Engineer: The target is bacterial 6-carboxy-5,6,7,8-tetrahydropterin synthase: MANIYTDSMYEVTVQHTFSAAHAITLGGQAEPIHGHDWRVHVTLAGQSLDDDGLLCDFHAVEEALGAICQPFHNRSLNEITPFDRLNPTAELVARHIADRLALSKALSSDRLHIASVSVEEAPGCTATYRPERRP

The starting nanobody, numbered sequentially along its chain, is: EVQLLESGGGEVQPGGSLRLSCAASGFTFEDSAMSWYRQAPGKQREWVSVILRNGETFYAESVKGRFTISRDNAKNTLYLQMSSLRAEDTAVYYCAKDEKRGDKQRNYWGQGTLVTVKP

The predicted pose of the binder on its target:
């Protein structure tokens, strides 16, 4: 089925939640370790759908997102690569997730890209990373 | 009915290797992500590794570089190759089938196989 909406963009969002502690360093001083329930939203985008009218397989993307986050669950981020050497801020967690998901087989299609990754570490406190899309 | 049967556990010296297997039946094996978990005495069950439907693999930090998860879809079998074993790897190891229905997730579990790494 050839369906041409050349100026249109479809988006899908998948969510995952994990529990983790972190301690961040501000101005050279480490703050106390504390825990959060982290809510992650990944928004994928593309201009075309497959023969079933789908942008992507939600289940495959949700699986990959869950697997990327699983090492952090019930752990201190400061103990887990790369946050054993990078400040585990919500901004850098969002970027890490985006970078790992971009390498996933779930995103192997040329028609699909990551529009954003949002990480909420506390109610109302959200950081969003938007990967740069190459021309 | 989903059935998962782990095998391959046993006693091993530090630095040794074991290969765990999980025979699966009652579902379309290649359509599921498959996981290993473990539970040491007196501790909560912890995630060890997952292999996704598309073949991607992920590992807990404590086992990365030492354990390899794999699957054989023709034999409906999940594997965990463990090497460089340490005393802290002593646990009952469980095969798990991941299932998601809408926004709900549940796991099916096997009975477990005991791995003992002697001090």
């Amino acid at each position: 089925m050839a369906n041409i909406y050349t100026d249109s963009m479809y988006e899908v969002t998948v969510q995952h939640t994990f529990s983790a502690a972190h301690a961040i360093t501000l101005g050279g001083q480490a703050e106390p370790i504390h825990g959060h329930d982290w809510r992650v939203h990944v928004t994928l985008a593309g201009q075309s759908l497959d023969d079933d009218g789908l942008l992507c397989d939600f289940h495959a993307v949700e699986e990959a997102l869950g697997a990327i986050c699983q090492p952090f669950h019930n752990r201190s981020l400061n103990e887990i690569t790369p946050f054993d050497r990078l400040n585990p801020t919500a901004e850098l967690v969002a970027r890490h997730i985006a970078d790992r998901l971009a390498l996933s087989k779930a995103l192997s299609s040329d028609r699909l890209h990551i529009a954003s990754v949002s990480v909420e570490e506390a109610p109302g406190c959200t950081a969003t990373y938007r990967p740069e899309r190459r021309p | 009915e989903v059935q998962l049967l782990e095998s391959g556990g046993g006693e091993v010296q530090p630095g040794g290797s074991l290969r765990l297997s999980c025979a699966a039946s009652g579902f379309t094996f290649e359509d599921s992500a498959m996981s290993w978990y473990r539970q040491a005495p007196g501790k909560q069950r912890e995630w060890v590794s997952v292999i996704l439907r598309n073949g991607e693999t992920f590992y807990a930090e404590s086992v990365k570089g030492r354990f390899t998860i794999s699957r054989d879809n023709a034999k409906n079998t999940l594997y965990l190759q463990m090497s460089s074993l340490r005393a802290e790897d002593t646990a009952v190891y469980y095969c798990a089938k991941d299932e998601k229905r809408g926004d709900k997730q549940r796991n099916y579990w096997g009975q477990g196989t005991l791995v003992t790494v002697k001090p």

Analyst: All structures and binding effects here are predictions from modelled interfaces, not measurements.

Engineer: The first mutant of the binder is Leu52Gln + Lys100Tyr. Leu52 in CDR2 rests against the target's Glu63 and Ala64, while Lys100 in CDR3 grazes its His59 and Glu62. What happens?

Analyst: Computed binding goes down sharply, so the starting design remains the current lead. No reliable binding pose emerges. Polar glutamine may be a poor substitute for leucine against the target's helix, though either swap could be responsible.

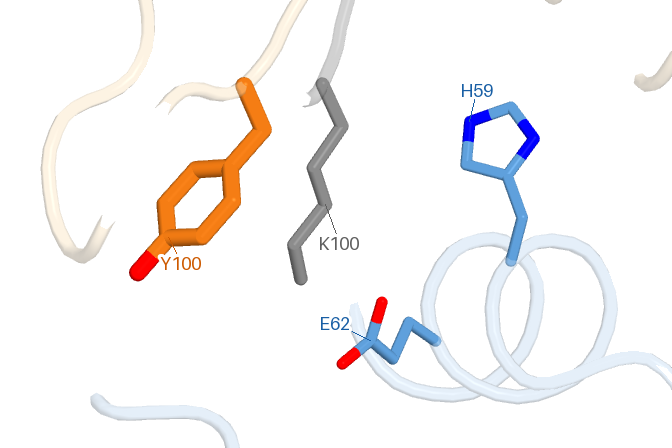
Lys100Tyr is overlaid on the earlier pose near target His59 and Glu62, with the old side chain gray, the new one orange and target residues blue. Each close-up shows one of several predicted models, with close polar atoms joined by dashes; the text goes by what most predictions agree on, which may be fewer bonds.

Engineer: What about Arg53Asn + Lys100Tyr? Besides that same lysine, it replaces a CDR2 arginine that forms salt bridges with target Asp57 and Glu63.

Analyst: This is a far poorer predicted binder, with no dependable placement. Asparagine is short and neutral, so losing the charge pairing is a plausible cause, but Lys100Tyr is common to both mutants and may contribute.

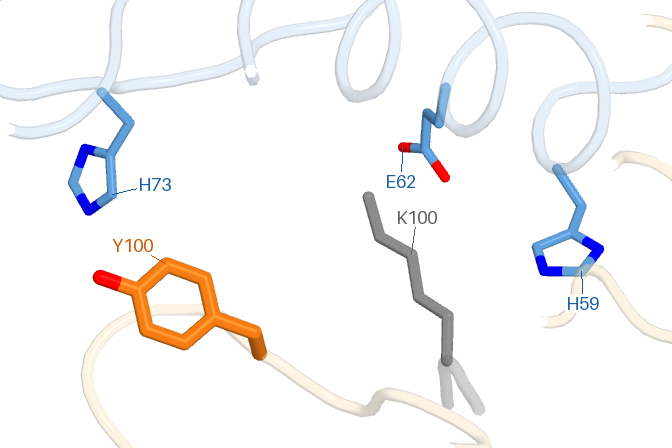
Lys100Tyr is superimposed on the earlier pose beside target His59, Glu62 and His73.

Engineer: And Arg53Asn + Tyr59Phe? The arginine goes again, along with the hydroxyl of CDR2's Tyr59, a residue that only brushes target Pro71.

Analyst: The predicted effect is strongly negative, and the pose is uncertain. Arg53Asn now fares badly with different partners, which suggests that the acidic patch on the target needs its positive counterpart.

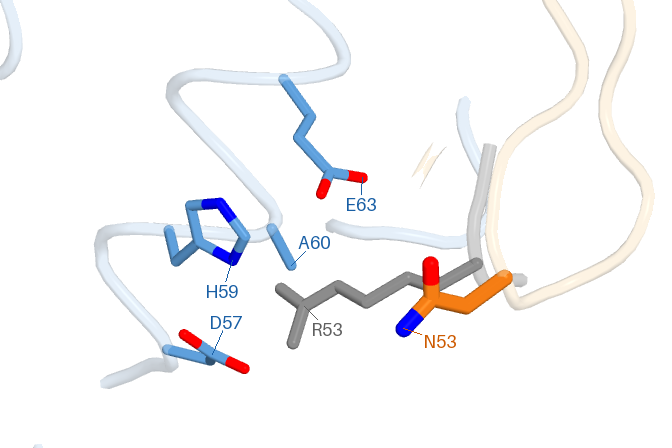
Arg53Asn is laid onto the earlier pose near target Asp57, His59, Ala60 and Glu63.

Engineer: Arg53Thr + Asn54His changes the arginine and its CDR2 neighbor. Asn54 lies against target Lys105 and hydrogen-bonds to it through the binder's backbone. How does that fare?

Analyst: It is computed to be highly unfavorable, and its contacts cannot be assigned with confidence. Threonine cannot form a salt bridge either, which may be explanation enough. The effect of the bulkier histidine cannot be separated out.

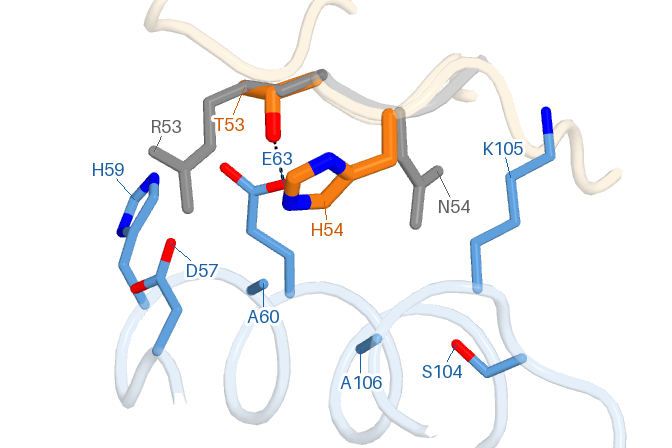
Arg53Thr + Asn54His is shown with target residues including Asp57, Glu63 and Lys105.

Engineer: Next is Ala33Ile + Glu56Asn. Ala33 in CDR1 just reaches target Glu63. Glu56 in CDR2 sits against target Ser104 and Lys105, hydrogen-bonding to the serine and to the lysine's backbone.

Analyst: Computed binding drops steeply, with no convincing pose. Asparagine is shorter than glutamate and uncharged, so it may fail to hold that target loop. Isoleucine could also be too bulky for its site.

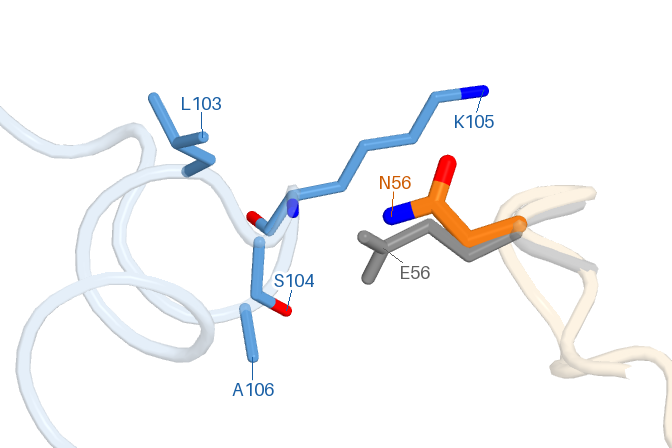
Glu56Asn is overlaid on the earlier pose beside target Leu103 through Ala106.

Engineer: What does Val50Tyr + Tyr59Phe do? Both CDR2 residues make only glancing contact, Val50 with target Ala67 and Tyr59 with target Pro71.

Analyst: It gives a much poorer predicted binder that cannot be placed reliably. Those faint contacts do not explain the loss. Perhaps a tyrosine ring has no room where valine faces the helix.

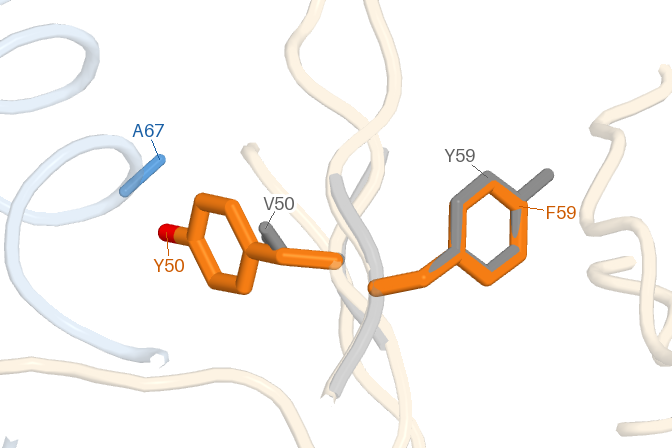
Val50Tyr + Tyr59Phe is superimposed on the earlier pose with target Ala67.

Engineer: How about Asn54Asp + Tyr59Thr, at the positions that meet target Lys105 and Pro71?

Analyst: The predicted effect is very negative, so the starting design is still the current lead. Aspartate near a lysine might seem attractive, but there is no trustworthy pose to support a salt bridge. Removing the ring at binder position 59 might also unsettle CDR2.

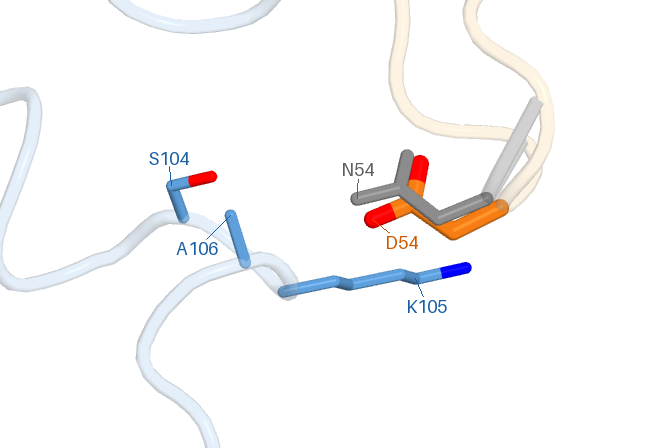
Asn54Asp is laid onto the earlier pose near target Ser104, Lys105 and Ala106.

Engineer: Asp98Trp + Lys104Glu changes two CDR3 residues, neither in steady contact with the target. What is the result?

Analyst: Computed binding goes up, and this mutant becomes the current lead. Trp98 settles against target Gly66 and Ala67, while Glu104 makes no lasting contact. Elsewhere, framework Glu61 loses its contact with target Ile80. Glycine and alanine leave an open patch of helix that a broad ring can cover, so tryptophan is the likelier contributor, although the swaps are not tested separately.

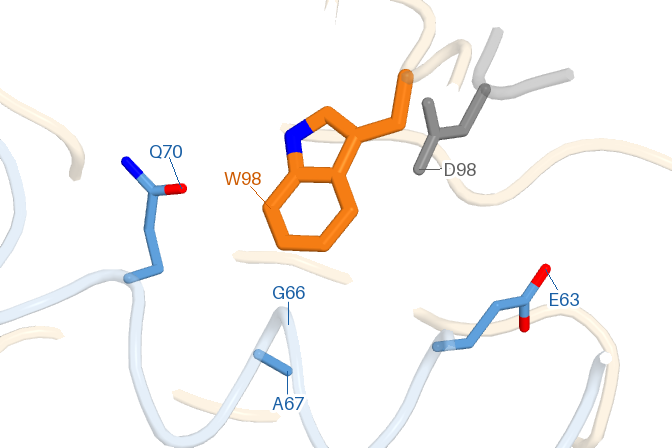
Asp98Trp is shown with target Glu63, Gly66, Ala67 and Gln70.

Engineer: On that background comes Arg53Trp + Asp103Leu. Arg53 now lies against target Glu63 and forms a salt bridge with it, and Asp103 in CDR3 pairs with target Arg39.

Analyst: That combination is computed to be strongly unfavorable and yields no credible pose. Each swap trades a charged partner for a hydrophobic group, which probably leaves the target's charges poorly compensated.

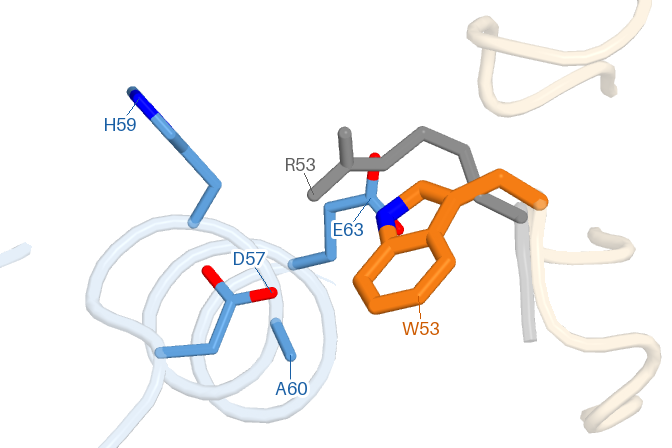
Arg53Trp is overlaid on the earlier pose near target Asp57, His59, Ala60 and Glu63.

Engineer: And Leu52Val + Gly55Arg? Leu52 still covers target Glu63 and Ala64, and Gly55 in CDR2 skims target Lys105.

Analyst: Computed binding falls a long way, and the placement is unresolved. Valine may be too short to fill leucine's space. Arginine could also strain a loop suited to glycine or repel the target's lysine.

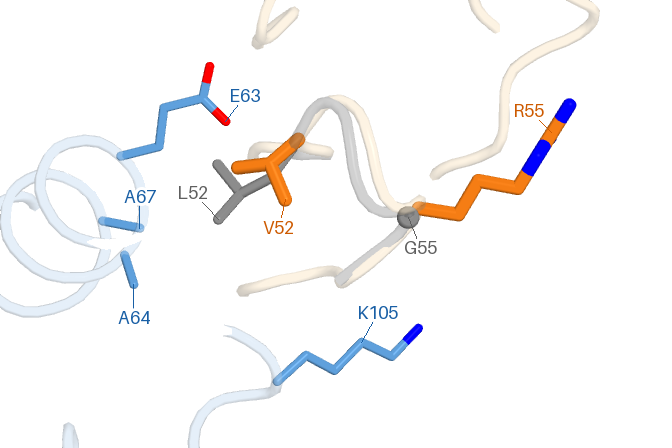
Leu52Val + Gly55Arg is set on the earlier pose with target Glu63, Ala64, Ala67 and Lys105.

Engineer: Glu56Gly + Asp103Tyr replaces the glutamate bonded to target Ser104 and Lys105 and the aspartate paired with target Arg39. What follows?

Analyst: A large negative predicted effect, without a dependable pose. Glycine has no side chain to hold the loop, and tyrosine has no charge to offer the arginine. Either loss could matter.

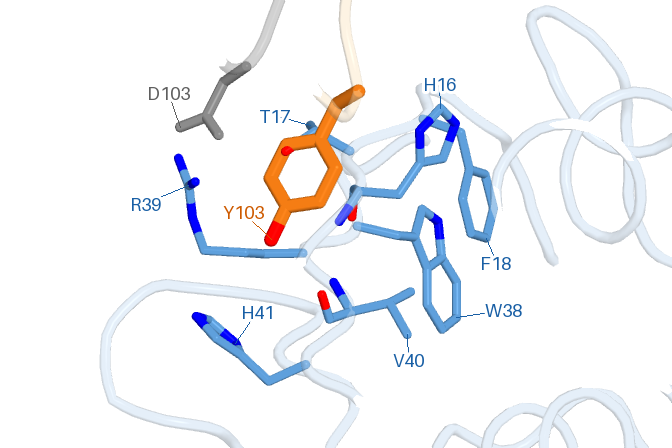
Asp103Tyr is superimposed on the earlier pose among target residues including His16, Phe18 and Arg39.

Engineer: What about Leu52His + Arg53Lys, where both original residues lean on target Glu63?

Analyst: It is a far poorer predicted binder, and its contacts are uncertain. Lysine keeps the charge but lacks arginine's reach and flat hydrogen-bonding group, which may be needed here. Histidine may equally be too polar and rigid to replace leucine.

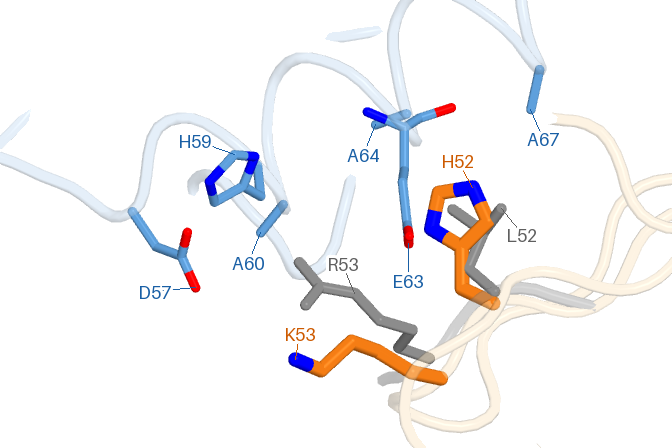
Leu52His + Arg53Lys is laid onto the earlier pose near target Asp57, Glu63, Ala64 and Ala67.

Engineer: Arg53Ser + Gly55Ser puts serines in place of the arginine on target Glu63 and the glycine by target Lys105. How does it compare?

Analyst: Computed binding is far below that of the current lead. No clear pose results, but serine cannot supply the salt bridge, a likely liability whatever happens at binder position 55.

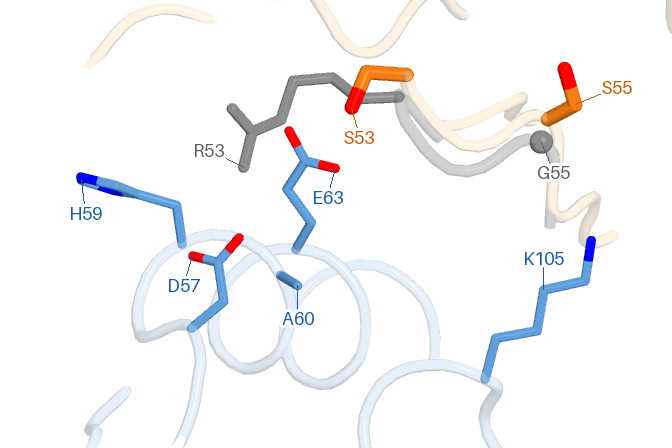
Arg53Ser + Gly55Ser is overlaid on the earlier pose near target Asp57, Glu63 and Lys105.

Engineer: Then Leu52Thr + Glu56Tyr, which alters the contact with target Glu63 and Ala64 and the hydrogen bonds to target Ser104 and Lys105?

Analyst: The pair is computed to be very unfavorable, leaving the binding geometry in doubt. Threonine offers the helix less nonpolar surface, and tyrosine probably cannot reproduce the bonds that a carboxylate makes to the loop.

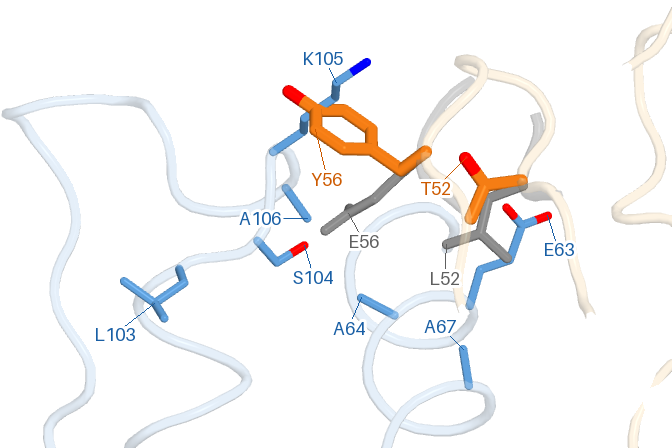
Leu52Thr + Glu56Tyr is set on the earlier pose near target Glu63, Ala64, Ser104 and Lys105.

Engineer: And Arg53Lys + Glu56Tyr? That keeps the leucine but changes the salt bridge partner of target Glu63 and the same loop-binding glutamate.

Analyst: The predicted effect is again strongly negative, and the current lead stands. With no reliable pose, the cause is open, but keeping leucine and a positive charge is apparently not enough when arginine and glutamate both go.

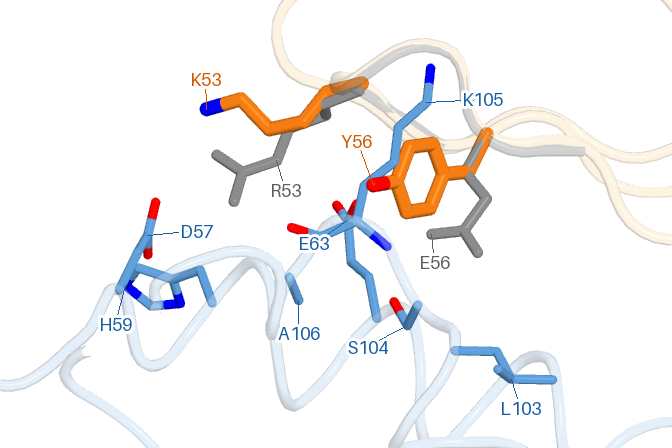
Arg53Lys + Glu56Tyr is superimposed on the earlier pose near target Asp57, Glu63, Ser104 and Lys105.

Engineer: What does Asn54Ser + Gln105Met do? Asn54 touches target Lys105 and bonds to it through the backbone. The binder's Gln105, in CDR3, grazes target His16 and Gln70.

Analyst: It makes a better predicted binder, and both swaps join the current lead. Ser54 keeps the same contacts, plausibly because a backbone bond does not need asparagine's side chain. Met105 only brushes target His16, Glu63 and Gly66. Elsewhere, binder Glu46 gains a salt bridge with target Arg75, Leu52 reaches target Ala67, and Glu61 returns to target Ile80. A small resettling of the interface may explain the gain, with neither swap isolated.

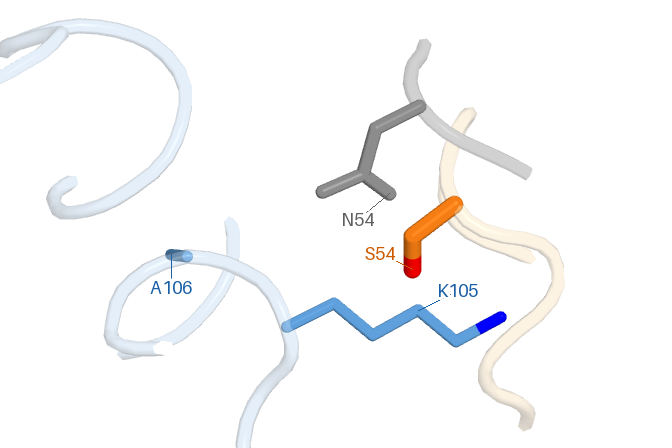
Asn54Ser is shown beside target Lys105 and Ala106.

Engineer: How about Glu30Arg + Ala33Val in CDR1? Glu30 has no persistent target contact, and Ala33 just reaches target Glu63.

Analyst: The predicted effect is positive, so both are kept. Val33 presses against target Glu63, while Arg30 finds no steady partner. Binder Ser35 and Trp47 gain hydrogen bonds to target Gln70, and Arg53 gains packing against Glu63. The Glu46 salt bridge, Leu52's contact with Ala67 and Ser54's backbone bond are lost. Valine may fill a small gap. Isoleucine might overfill it, but that swap comes with Glu56Asn, so the comparison is inconclusive, and Arg30 may contribute here too.

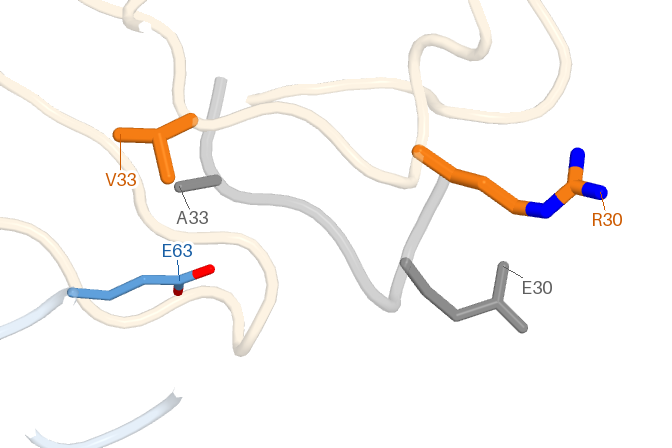
Glu30Arg + Ala33Val is shown with target Glu63.

Engineer: Which design comes out best overall?

Analyst: The one carrying Glu30Arg + Ala33Val + Asn54Ser + Asp98Trp + Lys104Glu + Gln105Met. It is a far better predicted binder than the start, with an interface modelled at moderate confidence. Its sequence is: EVQLLESGGGEVQPGGSLRLSCAASGFTFRDSVMSWYRQAPGKQREWVSVILRSGETFYAESVKGRFTISRDNAKNTLYLQMSSLRAEDTAVYYCAKWEKRGDEMRNYWGQGTLVTVKP

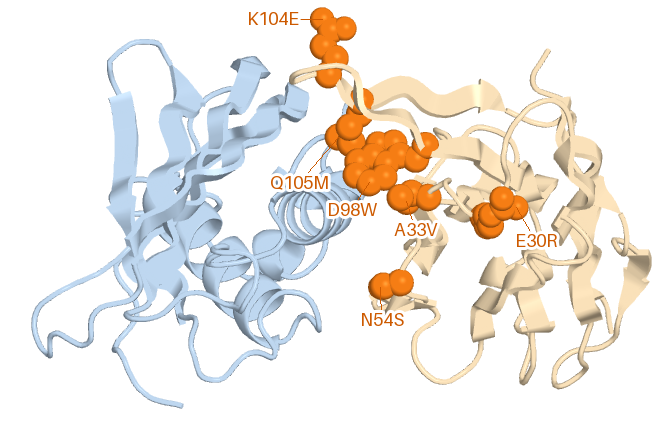
The final complex has the target in pale blue and the binder in pale orange, with side chains that differ from the start as orange spheres.

Engineer: So what does this target want from a binder?

Analyst: The predictions favor a CDR2 with nonpolar Leu52 against target Glu63 and Ala64, positive Arg53 paired with Glu63, and acidic Glu56 hydrogen-bonded to the target's Ser104 and Lys105 loop.

Along the target helix, they favor compact or aromatic hydrophobic side chains. In the final model, binder Val33 meets Glu63, Phe58 meets Ala67, and Trp98 covers Gly66 and Gln70. Target Gln70 also touches binder Val50 and hydrogen-bonds with Ser35 and Trp47. From CDR3, Met105 lies against target His16, Gln70 and His73, Lys100 pairs with target Glu62, and both Lys100 and Asp103 hydrogen-bond to target Gln15.

The predictions argue against replacing binder Leu52, Arg53 or Glu56, even with similar residues. Tyrosine at binder position 50 or 100, histidine or aspartate at 54, and changes at 55, 59 or 103 also appear only in much poorer predicted binders, although paired swaps leave the individual blame uncertain. Overall, they favor preserving the CDR2 anchors and adding nonpolar contact along the helix beside them.